# Mutating a minibinder against a DUF2797 domain-containing protein

The target is a bacterial DUF2797 domain-containing protein: MHTGALRKMHAALDPGTGRVRYTLQLGEAVIDLNGRLGTGLTVRATGERTCVLCGRAVTRFFGQGFCYPCSRDAPEASECIVRPELCRAHLGEGRDPAWERAHHDQEHLVYLSFTGGVKVGVTRSTQVPVRWIDQGAVQALPIARTPHRQCAGLIEVALKAVFADRTDWRAMLRHVQPPPDALPAQRPRALQAIPSALQAHALHAEAVVHLQYPVDHLPPKVRSVNLEKEPEVGGTLAAIKGQYLVWADGRVLNVRNHSGFHIELDDARPAGAPRS

The starting binder has this sequence: NEEDDEEFEEALEEALEFLREMMGASDEELEEIREEVREDYEENGSRLGIYFALIKFFGKQGDKYADDEDVEEGFNELLFDHHLLEEYNDAID

Modelled complex:
């Protein structure tokens, strides 16, 4: 049994196999989650919570693991965080210019990914492949490389006329496997949609990245768990994808959404849990 | 699609009721938020306008609701029950 405050699962792509490996840090322990696939795993909230930014003990979170002051004041609350085309960090502007420059004035990729359907996205180059793994993408294809966030955002806005820009987490968990060339077949359409002034950023020959998740089997229907209301979830671990732990009975837990919750992790099934 | 629109409208109305009942938002404030959020949804097709409307409203309140357990519970319930954190995390890089 291990205890500690949750943070998102660490994920890496094995370059030799294309397989995703997940670990979870709880206190000083680093737990191999792939090794728990097909076996009993139980997550139990202890009732303790700490702010992920300041470490303050809280009774409830405001948002994803924040205390109220951090949620109010965090630069992550700015609308430009989700609208990269509005970013002016490369010009020294923004709500918190030093933070925004450190995060946004660096190389970005515009990409296609398959997360249950084809979508367009933007990420910092330093977040590849972790950003794709966190979305549960099974294929990803970079289509532009830009010097900063705003340029990537302008390309993304143009591509929204042709491609979705969101992942449906239920569709992602259905784990549809597209043909190997699903994203390459879309490249000409994506590149044509890039504004003429930004065509110099286009990537014409990037290889598709394939990602394979630890999946034993997937339940036909899923139900999301909120540890505030349902403090214990356990049984046979059936899959790990994106930031989700998936149990054979259909319960799913988004680990990142529970950042700051203190939990006990146990490899025993809870009493009365379904055997499947 | 129609299922997404229904989920949006449910989330919006629950968020507006939360602002009214728990945070004392005026009818004028609620109508302004409703118009803004619906315009954003029509343009972007996502529920993130709801998330930012809640955050913006909190920002205007300063510390008034700090340590208010009912407000804390209601806000977290909106985020989790309507999967607003999934939309946020999908939109950031």
């Amino acid at each position: 049994m291990h205890t500690g405050a949750l943070r998102k699962m660490h994920a890496a792509l094995d370059p030799g196999t294309g397989r995703v490996r997940y670990t979870l840090q709880l206190g000083e322990a680093v737990i191999d989650l792939n090794g728990r696939l097909g076996t009993g795993l139980t997550v139990r909230a202890t009732g303790e919570r700490t702010c992920v930014l300041c470490g303050r003990a809280v009774t409830r979170f405001f948002g994803q693991g924040f205390c109220y002051p951090c949620s109010r004041d965090a630069p992550e609350a700015s609308e430009c965080i989700v609208r990269p085309e509005l970013c002016r960090a490369h010009l020294g502007e923004g709500r918190d210019p030093a933070w925004e420059r450190a995060h946004h004035d660096q190389e970005h990729l515009v990409y296609l990914s398959f997360t249950g359907g084809v979508k367009v996205g933007v990420t910092r180059s330093t977040q590849v492949p972790v950003r794709w793994i966190d979305q549960g993408a099974v294929q990803a294809l970079p289509i532009a490389r830009t010097p900063h966030r705003q340029c990537a955002g302008l390309i993304e806005v143009a591509l929204k006329a042709v491609f979705a820009d969101r992942t449906d987490w239920r569709a992602m968990l259905r784990h549809v496997q597209p043909p190997p060339d699903a994203l390459p077949a879309q490249r000409p359409r994506a590149l044509q949609a890039i504004p003429s002034a930004l065509q110099a950023h286009a990537l014409h020959a990037e290889a598709v990245v394939h990602l394979q998740y630890p999946v034993d089997h997937l339940p036909p229907k899923v139900r999301s768990v909120n540890l505030e209301k349902e403090p214990e979830v356990g049984g046979t671990l059936a899959a790990i994808k994106g930031q989700y732990l998936v149990w054979a009975d259909g319960r799913v837990l988004n680990v990142r959404n529970h950042s700051g919750f203190h939990i006990e992790l146990d490899d025993a099934r809870p009493a009365g849990a379904p055997r499947s | 699609n129609e299922e997404d629109d229904e989920e949006f409208e449910e989330a919006l109305e629950e968020a507006l009721e939360f602002l009214r009942e728990m945070m004392g938002a005026s009818d004028e404030e609620l109508e302004e938020i409703r118009e803004e959020v619906r315009e954003d949804y029509e343009e972007n097709g996502s529920r993130l306008g709801i998330y930012f409307a809640l955050i913006k409203f909190f920002g205007k309140q300063g510390d008034k609701y700090a340590d208010d357990e009912d407000v804390e519970e209601g806000f977290n319930e909106l985020l989790f029950d309507h999967h607003l954190l999934e939309e946020y995390n999908d939109a950031i890089d």

All structures and binding effects described here come from computation, not from experiment.

1. G45Y + A66I is predicted to bind more weakly than the starting design, our first baseline. Both mutations sit in binder loops. Position 45 hydrogen bonds to the target's R166 through its backbone, so the tyrosine side chain adds no contact. A66 rests against the target's Y68, but isoleucine fails to hold that contact, and the hydrogen bond from the binder's G62 backbone to Y68 disappears too. Other contacts come and go, including a new salt bridge from the binder's D40 to the target's R83. A bulkier residue may unsettle the loop beside Y68, though either mutation could be responsible.

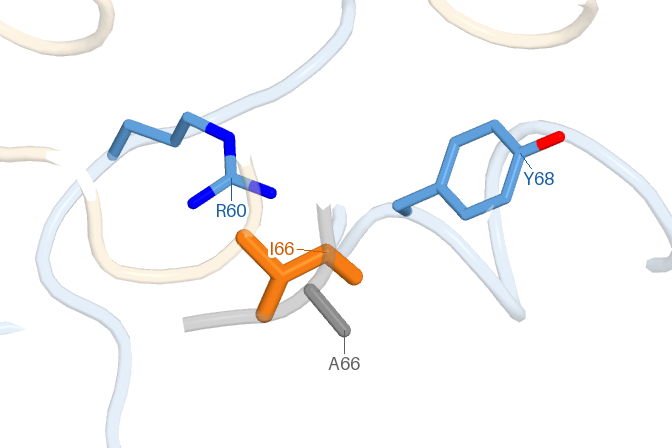
A66I beside the target's R60 and Y68, with the old side chain in gray, the new one in orange and target residues in blue. Here and below, any dashes link polar atoms that lie close in one sampled model; the text follows the consensus of the predictions, so the two can differ.

2. F75Y is predicted to be neutral. In the binder's helix 4, either ring lies against the target's F62, and the added hydroxyl finds no hydrogen bond partner on the target. The binder's N76 picks up a contact with the target's E228, to no evident benefit. The baseline keeps phenylalanine.

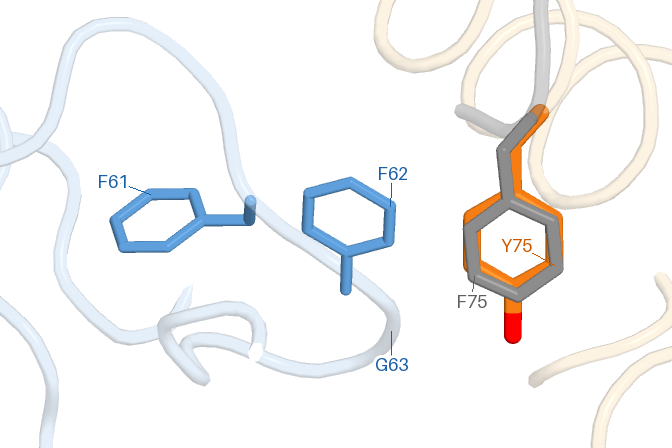
F75Y with the target's F61, F62 and G63.

3. D90K + D93E is predicted to be severely deleterious. In the baseline, D90 on helix 5 forms a salt bridge with the target's K119 and hydrogen bonds with R131, Q135 and T167. D93, the binder's last residue, pairs with the target's R124 and R149. The mutant cannot be placed on the target with confidence, so its contacts are unknown. Lysine would bring a positive charge toward K119, and glutamate would push the final carboxylate farther out; either might disturb this basic region.

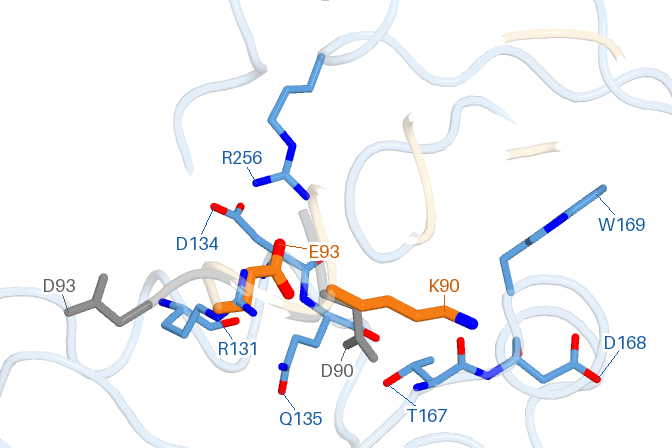
D90K + D93E laid onto the earlier design's pose, with target residues including R131, Q135, T167 and R256.

4. G59L + I92A is predicted to bind more tightly. G59, in helix 3, only grazes the target's R72, whereas leucine packs against both R72 and Y68. Near the binder's C-terminus, alanine gives up the isoleucine's contact with the target's I81 but retains the backbone hydrogen bond to R131, and the backbone of D90 gains one to the target's Q135. Leucine plausibly helps by covering an aromatic ring and the greasy stem of an arginine, and it also favors a helix more than glycine does. The credit cannot be divided, however, and both mutations enter the baseline.

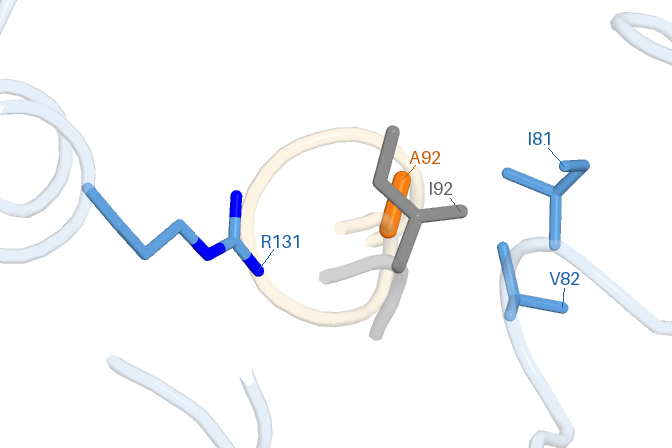
I92A near the target's I81, V82 and R131.

5. D90N is predicted to be harmful. Asparagine has nearly the shape of aspartate without its charge. It keeps the hydrogen bonds that involve its own backbone and the target's R131, or the backbone of the target's T167. It loses the salt bridge to K119, the bonds to Q135 and the T167 side chain, and the packing against R166 and T167. The amide seems a poor stand-in for the carboxylate in this network, and D90 stays.

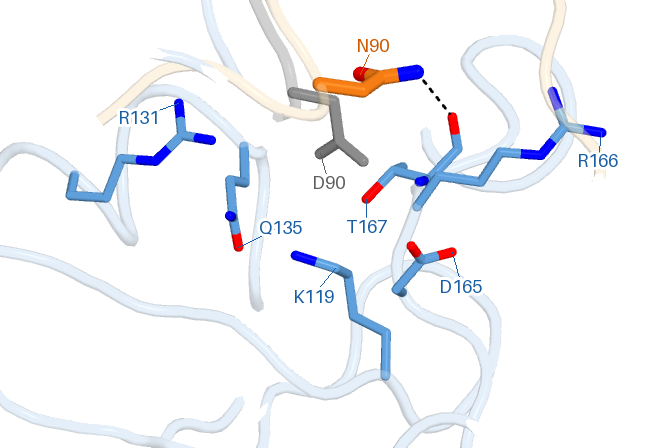
D90N among the target's K119, R131, Q135, R166 and T167.

6. With H82Y + A92I, the binder is predicted to bind more weakly. Neither histidine nor tyrosine at position 82 of helix 4 makes lasting contact with the target. The restored isoleucine packs against the target's I81 and R256, and the binder's K56 gains a salt bridge to the target's E79, but D90 loses its hydrogen bonds to Q135. Extra bulk at 92 may shift the neighboring polar network, although an indirect effect of H82Y cannot be excluded. Neither mutation is kept.

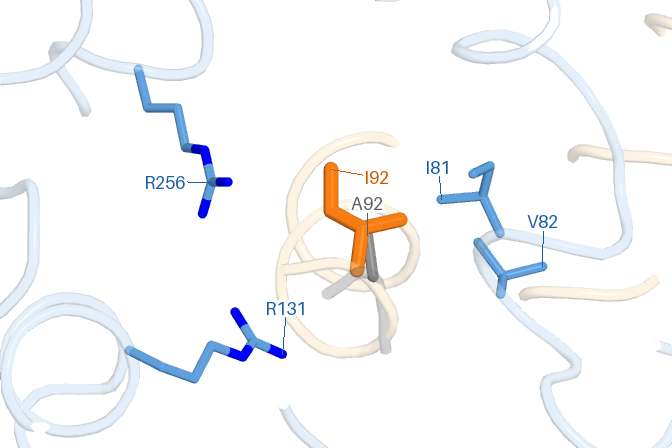
A92I with the target's I81, V82, R131 and R256.

7. A91D + D93S is predicted to be very harmful. In the baseline, A91 on helix 5 sits against the target's V82, while D93 forms salt bridges with the target's R124 and R149. No reliable bound arrangement emerges for the mutant. Pressing a charge against valine and taking one away from the arginines both look costly, but their effects cannot be separated here.

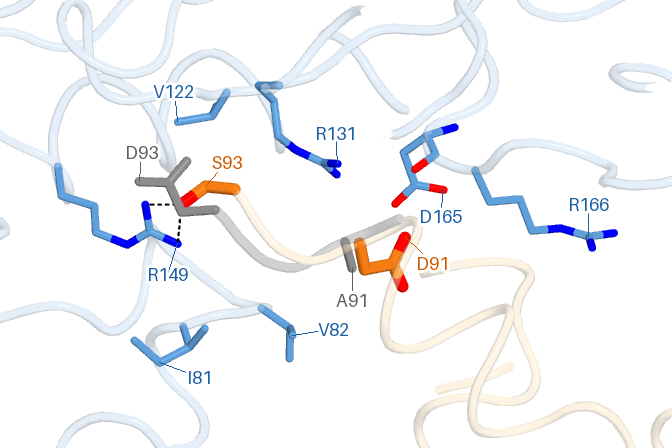
A91D + D93S with target residues including I81, V82, R131 and R149.

8. L48F is predicted to bind more weakly. This helix 3 position packs against the target's V82 with either side chain, so the contacts do not explain the loss. Perhaps the broad, rigid ring fits the spot less comfortably than leucine, which remains in the baseline.

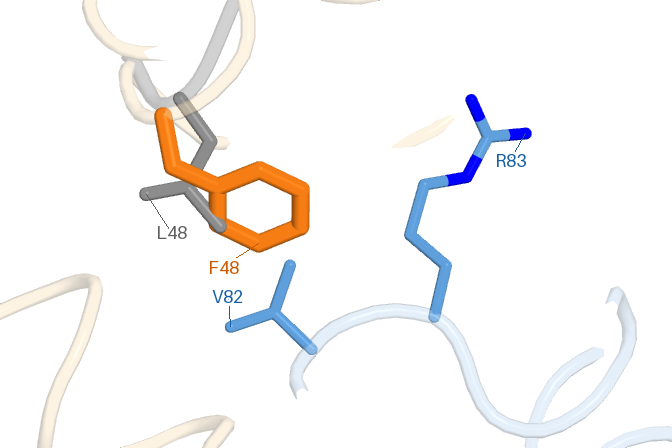
L48F beside the target's V82 and R83.

9. The loop mutation D63A is predicted to be deleterious. D63 paired with the target's R72 in the starting design, but in the current baseline it merely brushes the target's Y68, as does alanine. The one contact lost is elsewhere, a hydrogen bond between the binder's D90 and the target's Q135. Aspartate may help shape the loop or offer a loose electrostatic attraction, but the cause is unclear.

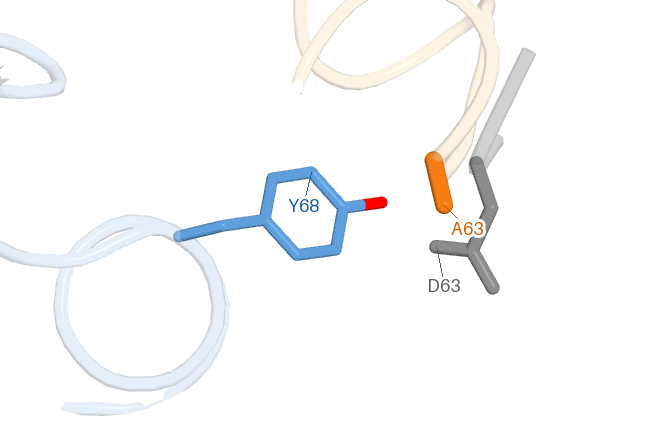
D63A near the target's Y68.

10. E72T is predicted to be harmless, though no improvement. On helix 4, glutamate and threonine both pack against the target's R60 and F62. The negative charge appears dispensable despite the nearby arginine, with which it forms no salt bridge. The baseline is unchanged.

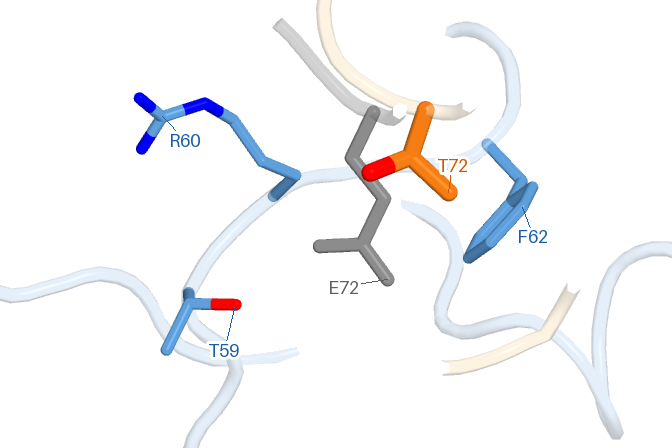
E72T with the target's T59, R60 and F62.

11. E72L is predicted to bind much more tightly. Leucine touches the same target residues, R60 and F62. In addition, the binder's I55 now reaches F62, and its E69 packs against and hydrogen bonds to the target's T59. Since threonine made little difference, removing the charge is probably not enough. The likelier explanation is that a larger, fully nonpolar side chain better covers the phenyl ring and the arginine's stem. E72L joins the baseline.

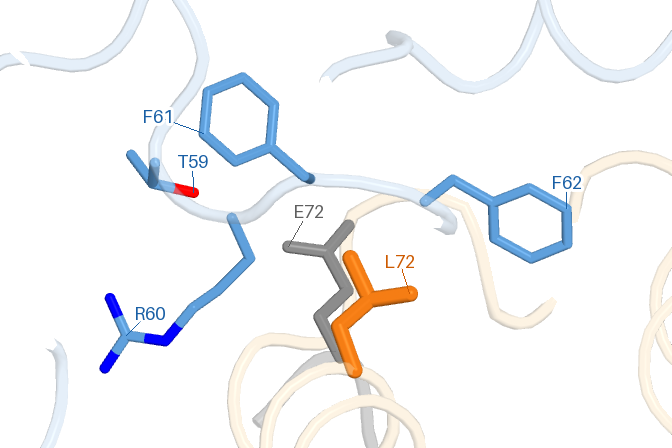
E72L with the target's T59, R60, F61 and F62.

12. F52E is predicted to be beneficial. In helix 3, phenylalanine packs against the target's E79 and V82. Glutamate instead lies along the target's R83 and forms a salt bridge with it, which seems to outweigh both the lost packing and the nearby negative charge of E79. The binder's Y51 gains a contact with the target's G63. The I55 and E69 contacts that arrived with E72L vanish, suggesting that they were not essential. F52E is carried forward.

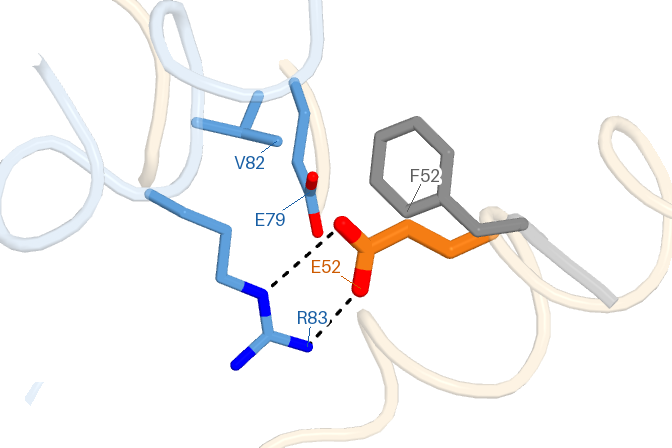
F52E beside the target's E79, V82 and R83.

13. E17D + L78I is predicted to leave binding about the same. Position 17 in helix 1 and position 78 in helix 4 have no persistent contact with the target before or after, and both substitutions preserve the side chain's general chemistry. Neither is adopted.

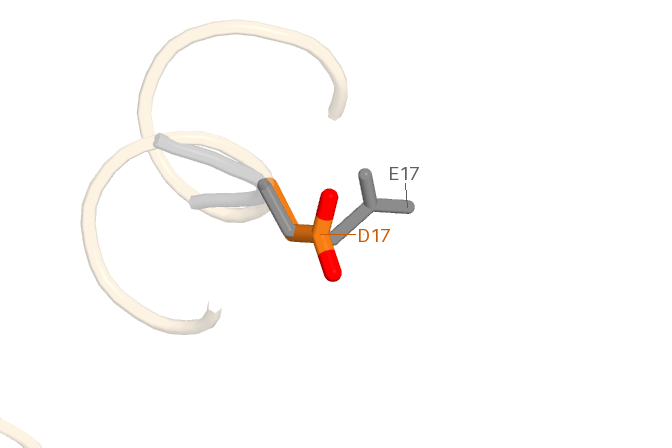
E17D, with no target residue close enough to be drawn.

14. E73Q + D90L is predicted to be roughly neutral. On helix 4, glutamine loses the glutamate's salt bridge to the target's K229, and the binder's E77 loses its own. L90 retains only the backbone hydrogen bond to the target's R131. The binder's Y41 gains contacts with the target's R166, while its L72 slips off the target's F62. The contacts do not explain why so many losses cost so little. Set beside D90N, this result suggests that a charge at 90 is not strictly required, and that its value may depend on the replacement and the rest of the binder. The baseline stands.

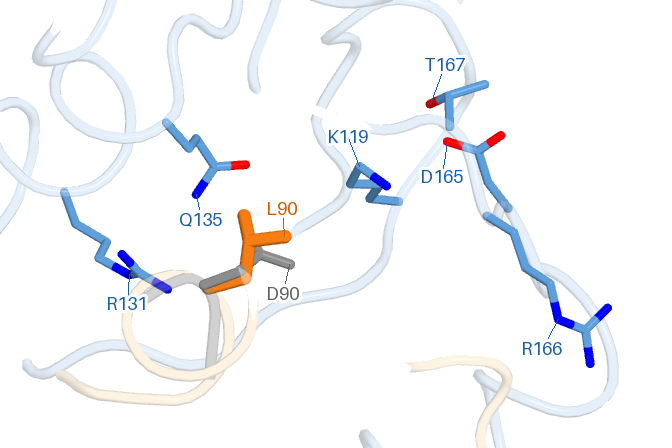
D90L among the target's K119, R131, Q135, R166 and T167.

The best design is the one from mutant 12, which carries F52E + G59L + E72L + I92A. It has a confidently modelled interface and is predicted to bind much more tightly than the starting design.

Its sequence is: NEEDDEEFEEALEEALEFLREMMGASDEELEEIREEVREDYEENGSRLGIYEALIKFFLKQGDKYADDEDVLEGFNELLFDHHLLEEYNDAAD

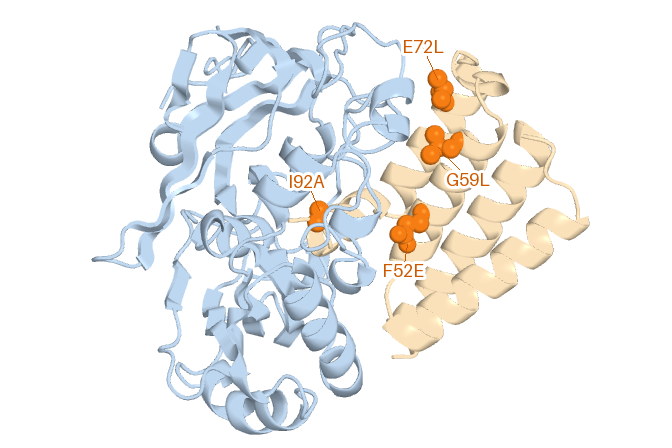
The final complex, with the target in pale blue, the binder in pale orange and the side chains that differ from the start as orange spheres.

For this target, the predictions favor nonpolar cover over the patch formed by R60, F62, Y68 and R72. Leucine at binder position 72 has the strongest support, alongside an aromatic ring at 75 and probably leucine at 59. Against the target's V82, they favor keeping the binder's L48 and A91, while position 52 does better with a glutamate that reaches the target's R83.

The binder's C-terminal stretch carries a dense polar network. D90 meets the target's K119, Q135 and T167, D93 meets R124 and R149, and A92 contacts R131 through its backbone. Keeping both aspartates is the safer choice, even though leucine at 90 is tolerated in one pairing. The binder's F80, E86, E87 and N89 also contact the target, but were never varied.

The predictions argue against phenylalanine at 48, alanine at 63 and asparagine at 90. With less certainty, because these mutations came in pairs, they also discourage more bulk at 66 or 92, a positive charge at 90, a negative charge at 91 and replacing the aspartate at 93.